A binder for this site on YafQ, a bacterial toxin from a type II toxin-antitoxin system, has to meet several kinds of chemistry at once. The surface combines an exposed strand edge, whose backbone needs hydrogen-bond partners, with helices where nonpolar side chains lie among acidic and basic ones. All structures and outcomes given here were predicted by a structural model and, though plausible, have not been verified.

Target sequence: MREIAYTKRFRQDYKRIKKRGWDVQRLETVVDALARGQPLPPKARPHKLSGNFKEAWDLHLAGDWIQIYEISQDLLILRRTGTHADLFQN

Starting binder sequence: QYRLRRERDAKGENALVVTIVQRGLERPLSLFKLAVRAVNYLSYAMPAELAALPGDDDVVKVVSHIQ

Folding the sequences together gives this model.
């Protein structure tokens, strides 16, 4: 079972998706599965990010809603969440 | 009850470690909900401790002890 950490940016992202009325249970389900080492939903399709974010992963929660995280044997770090536009647009 | 300490992780990033001391909690329903509650409490009760994290990538790590 992994400990959960999250960044200042994730906390801001989380507040934004809650304000949009998005189904935060989707995020909860996936985070709990990652923390417990349980199988992810098939549609999540996690993949590694490239570039300077080595060891960071990207998974899909619904539509264009993604979660960026780092994961090790003991720790799950929640980095960012939201749409591709939220996370990568200048 | 919540306990706070500061630590530096293996990458040299600052972390604020929040320990949740839970007595009588026999079945936590969600680790994520527990973590969110802990940080919401900190933002209300100890905002200076959260504001002391300087970087956007600094983390709040949540550790739970169930006795």
């Amino acid at each position: 079972m992994r400990e959960i950490a999250y960044t200042k940016r994730f906390r801001q992202d989380y507040k934004r998706i809650k304000k949009r009325g998005w189904d935060v249970q989707r995020l909860e389900t996936v985070v709990d599965a990652l923390a417990r080492g349980q199988p992810l939903p098939p549609k999540a399709r996690p993949h590694k990010l490239s570039g300077n974010f080595k060891e960071a992963w990207d998974l899909h929660l619904a539509g264009d809603w993604i979660q960026i995280y780092e994961i090790s044997q003991d720790l799950l770090i929640l980095r960012r969440t939201g749409t591709h536009a939220d996370l990568f647009q200048n | 009850q919540y306990r706070l300490r500061r630590e530096r992780d293996a990458k040299g990033e600052n972390a604020l470690v929040v320990t949740i001391v839970q007595r009588g909690l026999e079945r936590p329903l969600s680790l994520f909900k527990l973590a969110v509650r802990a940080v919401n409490y900190l933002s209300y009760a100890m905002p200076a401790e959260l504001a002391a994290l300087p970087g956007d990538d600094d983390v709040v790590k949540v550790v739970s002890h169930i006795q």

In the starting model, the 67-residue minibinder paired its third strand with the target's I4 and Y6 and laid its first helix against the neighbouring target helices. Each variant was made from, and compared with, the best design up to that point, called the reference. All mutations were in the binder.

K11->E, in a loop, was predicted to weaken binding. The lysine had formed a salt bridge with target E70 while lying near target R79. The variant could not be placed reliably on the target, so its contacts are unknown, but repulsion between the new glutamate and E70 is a plausible cause. K11 was kept.

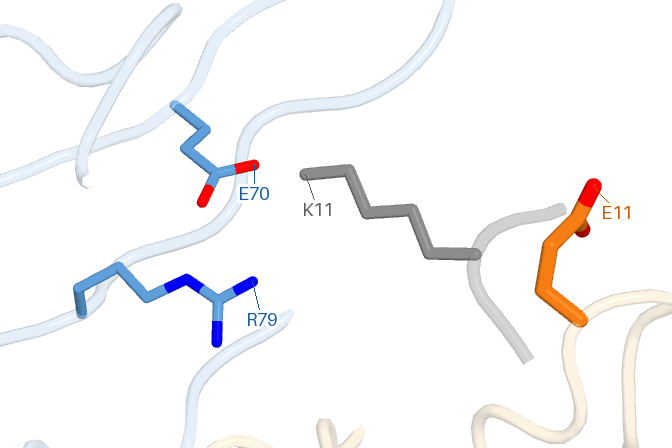
K11->E overlaid on the reference pose near target E70 and R79, with the old side chain gray, the new one orange and target residues blue. The close-ups each come from a single predicted structure, whose polar contacts are dashed; the discussion ignores those that don't recur across predictions.

With K61->R, in the third strand, computed binding stayed about the same. Arginine reproduced the lysine's salt bridge to target E3 and its contacts with target A5 and L75, as might be expected of another long, positive side chain. The reference was unchanged.

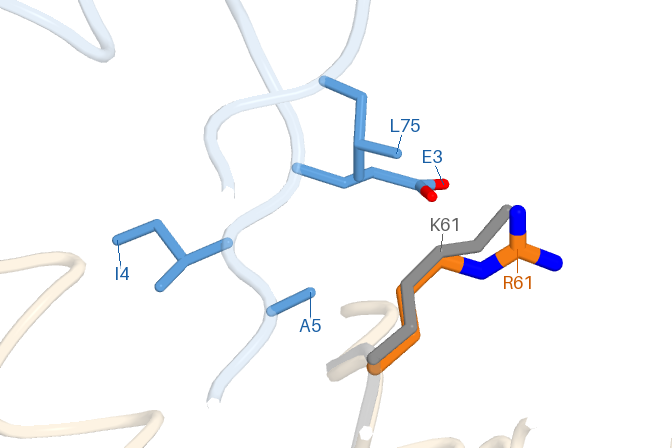
K61->R beside target E3, I4, A5 and L75.

A35->V, in the first helix, made the design far less likely to bind, by the model, and was dropped. The alanine had sat close enough to target Y6 for a backbone hydrogen bond. No dependable pose emerged for the variant; possibly a branched side chain did not fit where the helix approached the target so closely.

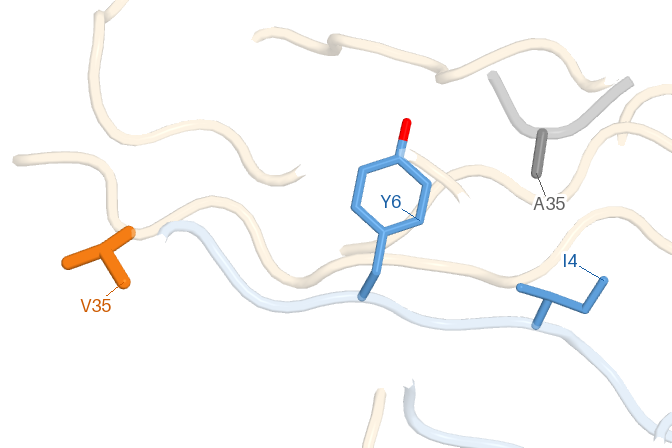
A35->V overlaid on the reference pose, with target I4 and Y6.

Computed binding also fell sharply with L31->V, near the start of that helix. Leucine had touched target M1, and its backbone had hydrogen-bonded to target D32. The variant's placement was too uncertain to show what changed, although branching next to the backbone may have disturbed the helix's first turn. Leucine stayed.

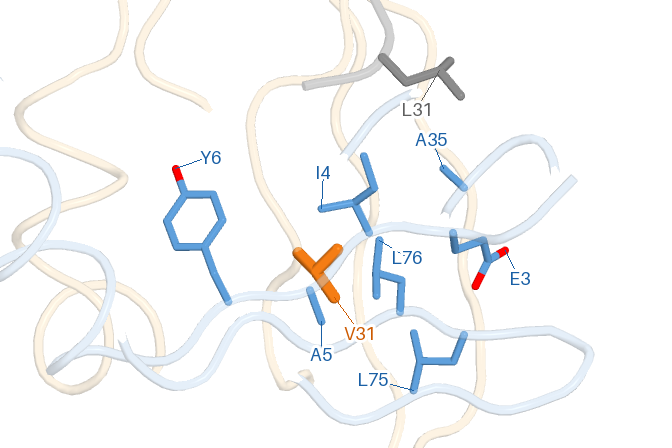
L31->V overlaid on the reference pose, with target residues including I4, Y6, A35 and L75.

V59->Y, in the third strand, was predicted to boost binding, and this variant became the reference. Valine had rested against target A5, Y6 and T7. Tyrosine gave up the Y6 contact, kept the others and reached target L75 and I77. Its larger ring probably helped by covering more of the nonpolar face of the target's sheet.

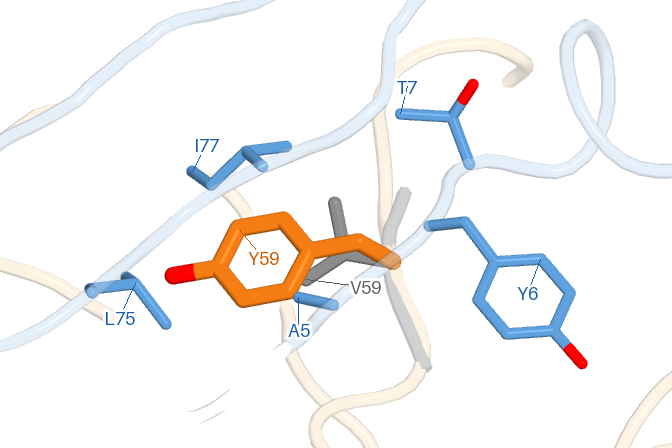
V59->Y with target A5, Y6, T7, L75 and I77.

S30->N, just before the first helix, diminished predicted binding and was not kept. Serine had hydrogen-bonded to target E28 and D32, whereas asparagine only grazed them. The backbones of binder L31 and F32 also lost their hydrogen bonds to target D32, although binder V39 gained contact with target R11. The short hydroxyl side chain seemed better suited to seating the helix against these carboxylates.

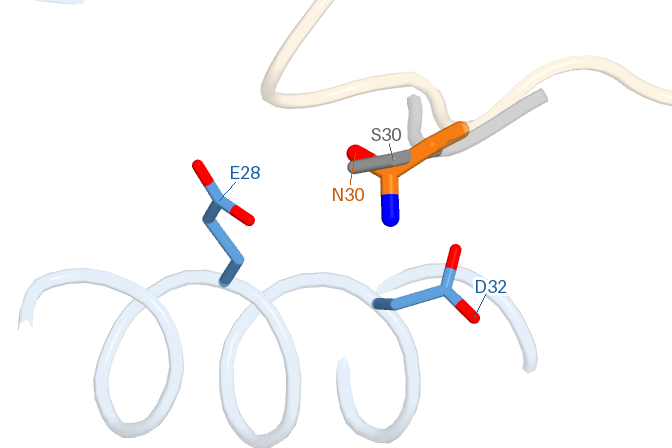
S30->N next to target E28 and D32.

Computed binding went up with E13->R, in the second strand, and the mutation was carried forward. Glutamate had formed a salt bridge with target R79; arginine paired with target E70 instead. This put like charges close together at R79, which also lost a backbone hydrogen bond with binder D57, while binder V39 gained contact with target R11. Pairing with E70 apparently outweighed the costs.

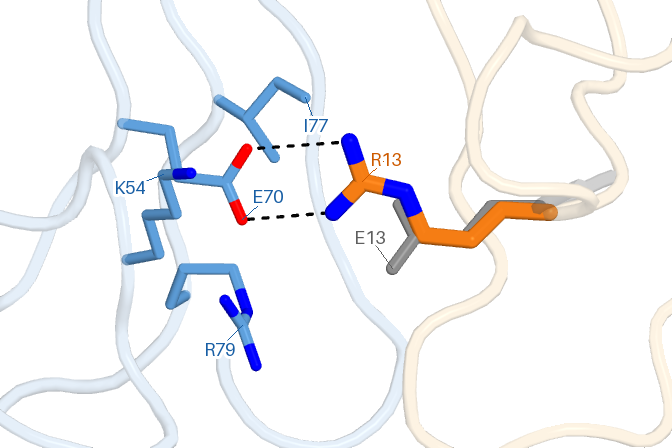
E13->R among target K54, E70, I77 and R79.

Y59->T left the binder less likely to bind, according to the model. Threonine touched target A5, Y6 and T7, as valine had, but fell short of target I77, and the salt bridge between binder K11 and target E70 disappeared too. This supported the idea that position 59 benefited from reaching across the sheet, and tyrosine was retained.

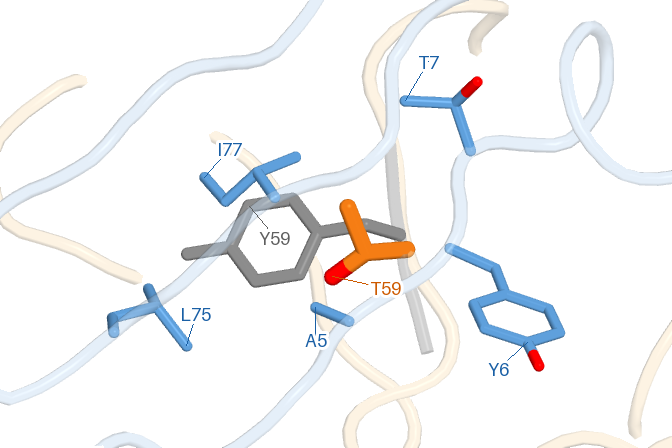
Y59->T with target A5, Y6, T7, L75 and I77.

Made together, R13->H and K61->Y were predicted to weaken binding greatly, and neither was adopted. Histidine lost the arginine's salt bridge to target E70 and found no lasting partner, while tyrosine touched target E3, A5 and L75 as lysine had. Elsewhere, binder K11 lost its bridge to E70, binder V36 its backbone hydrogen bond to target Y6, and binder V39 its contact with target R11, which gained a hydrogen bond with binder S43. The losses at E70 suggest a cause, but the mutations' effects could not be separated.

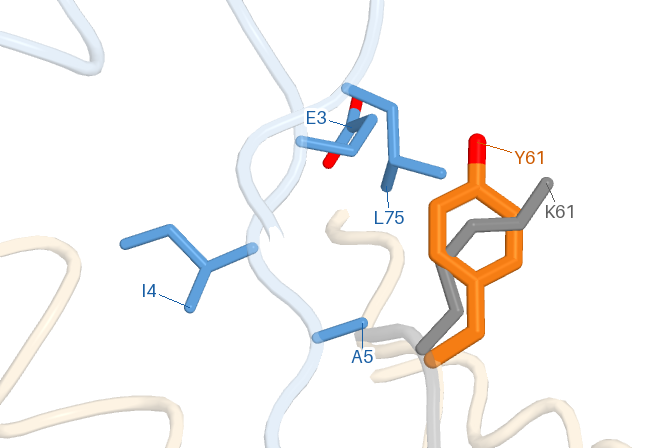
K61->Y beside target E3, I4, A5 and L75.

The pair L31->P and K61->E was predicted to strengthen binding, and both entered the reference. Leucine had touched target M1 and R36 and made a backbone hydrogen bond to target D32. Proline, which has no backbone NH but often suits a helix's first turn, lay against target A35 instead. Glutamate kept the lysine's contact with target L75 but not with E3 or A5.

The surroundings shifted as well. Target Y6 gained a backbone hydrogen bond with binder V39 and a contact with binder V60, while binder F32 drew away from target F10 and L78, and binder K33 from target E28. The helix may have settled differently, but this variant alone could not show which mutation was responsible.

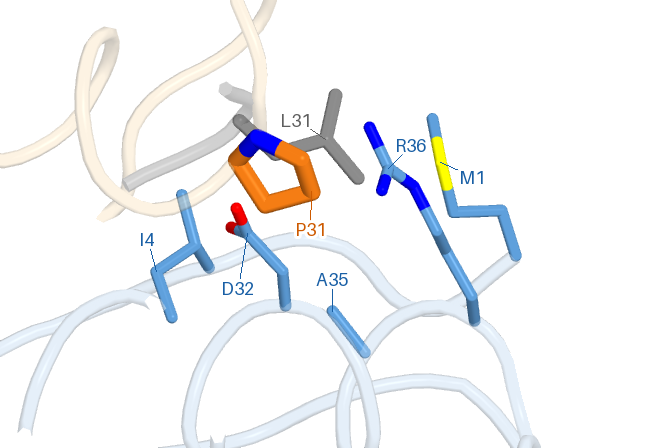
L31->P with target M1, I4, D32, A35 and R36.

F32->E, in the first helix, sent computed binding steeply down and was discarded. The phenylalanine ring had nestled among target Y14, L27, E28 and V31. The model found no convincing arrangement for the variant. A carboxylate would presumably be costly to bury in this largely nonpolar patch, especially beside the target's acidic E28 and D32.

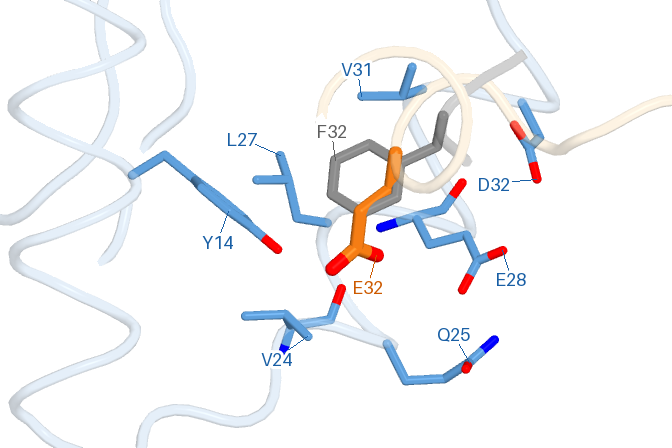
F32->E overlaid on the reference pose, with target residues including Y14, L27, E28, V31 and D32.

By the model, K11->Y made binding less likely. Lysine had by then formed salt bridges with target E55 and E70, which tyrosine exchanged for contact with target F53. Binder P31 moved from target A35 toward D32 and R36, and the recently gained interactions of binder V39 and V60 with target Y6 were lost. As with glutamate here, removing the positive charge was the likely problem, so lysine remained.

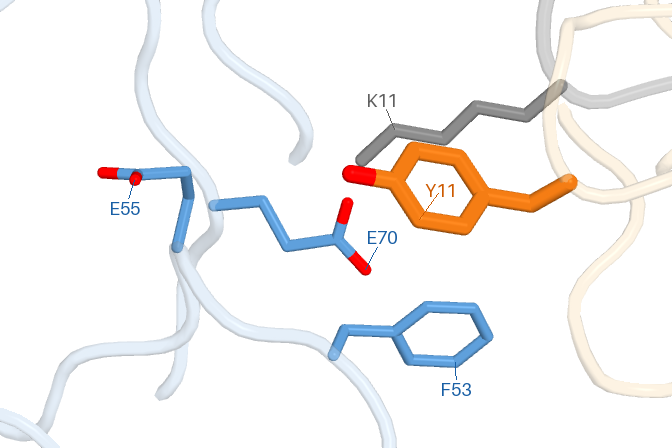
K11->Y near target F53, E55 and E70.

E61->N was predicted to diminish binding and was set aside. Asparagine hydrogen-bonded to target E3 and touched target A5, but lost the glutamate's contact with target L75. Binder P31 again left target A35, and the same interactions with target Y6 dropped out. The shorter side chain may have been unable to reach L75, with its new hydrogen bond too little compensation.

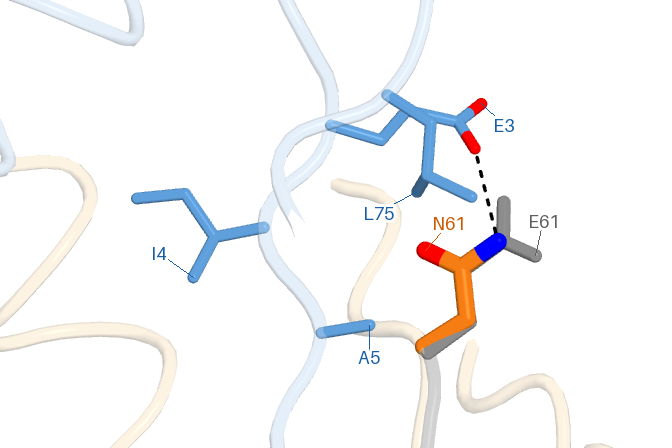
E61->N beside target E3, I4, A5 and L75.

D58->Y, in the loop leading into the third strand, caused a large drop in computed binding. Aspartate had only brushed target T7, and tyrosine made similarly faint contact with target Y6, T7 and K8. These contacts did not explain the result, though an effect on the loop's own shape is conceivable. Aspartate was kept.

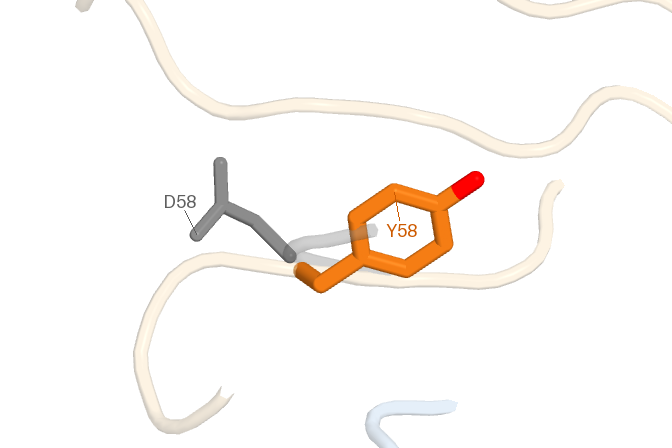
D58->Y, with no target residue near enough to be drawn.

The model predicted stronger binding for V39->I, in the first helix, and this variant became the reference. Like valine, isoleucine lay against target Y6 and R11 and made a backbone hydrogen bond to Y6. Binder S43 gained a hydrogen bond to target R11, and binder L53 a backbone hydrogen bond to target K8. The extra carbon may have filled the space more snugly and settled the neighbouring parts of the binder.

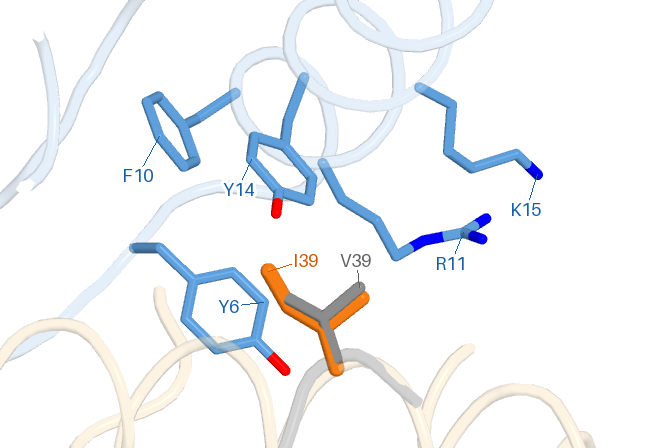
V39->I among target Y6, F10, R11, Y14 and K15.

P31->F lowered computed binding, so proline stayed. Where proline had touched only target A35, phenylalanine also reached target M1, I4 and R36 and restored the backbone hydrogen bond to target D32. However, binder S30 lost its hydrogen bond to D32, and binder A35 and V62 came away from target I4. The bulky ring seemed to make its contacts at its neighbours' expense.

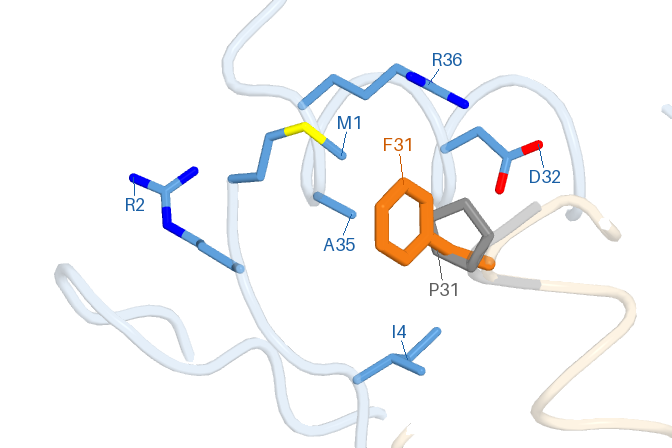
P31->F with target M1, R2, I4, D32, A35 and R36.

E61->K left predicted binding essentially unchanged, and the reference kept glutamate. Lysine preserved the contact with target L75 and added a salt bridge to target E3, to no evident benefit. Charge therefore seemed to matter little here. This also suggested that proline accounted for the earlier gain from L31->P with K61->E, although the background had since acquired I39.

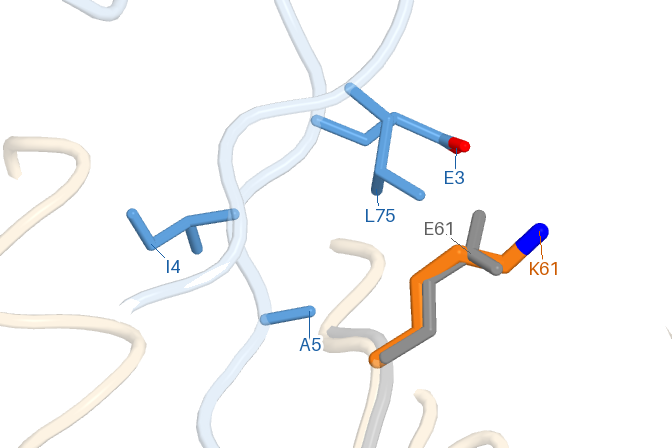
E61->K beside target E3, I4, A5 and L75.

The best design overall was the V39->I variant, which differed from the start by E13->R, L31->P, V39->I, V59->Y and K61->E. By the model it was far more likely to bind than the starting binder, and its interface was predicted with confidence.

Its sequence: QYRLRRERDAKGRNALVVTIVQRGLERPLSPFKLAVRAINYLSYAMPAELAALPGDDDYVEVVSHIQ

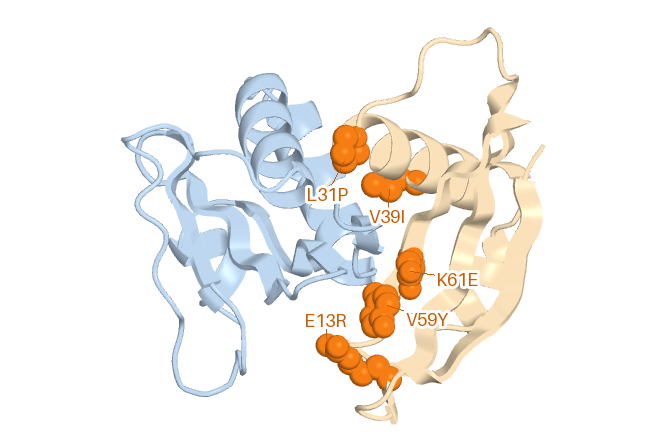
The whole final complex, with the target pale blue, the binder pale orange and the side chains that differ from the start as orange spheres.

Taken together, the predictions favored a binder that paired its backbone, at V60 and V62, with target Y6 and I4. Along that binder strand they preferred a large aromatic side chain at 59, reaching target L75 and I77, and accepted a fairly long one of either charge at 61, touching L75. On the binder's helix they favored phenylalanine at 32 against the patch around target Y14, a small alanine at 35, and isoleucine at 39 against target Y6 and R11. The helix was best introduced by serine at 30, hydrogen-bonded to target E28 and D32, and probably by proline at 31. Positive side chains at binder positions 11 and 13 suited the acidic spot around target E70.

The predictions argued against giving up those positive charges, placing an acid at binder position 32, enlarging 30 or 35, using valine or phenylalanine at 31, shortening 59 or 61, or replacing the binder's loop residue D58 with tyrosine.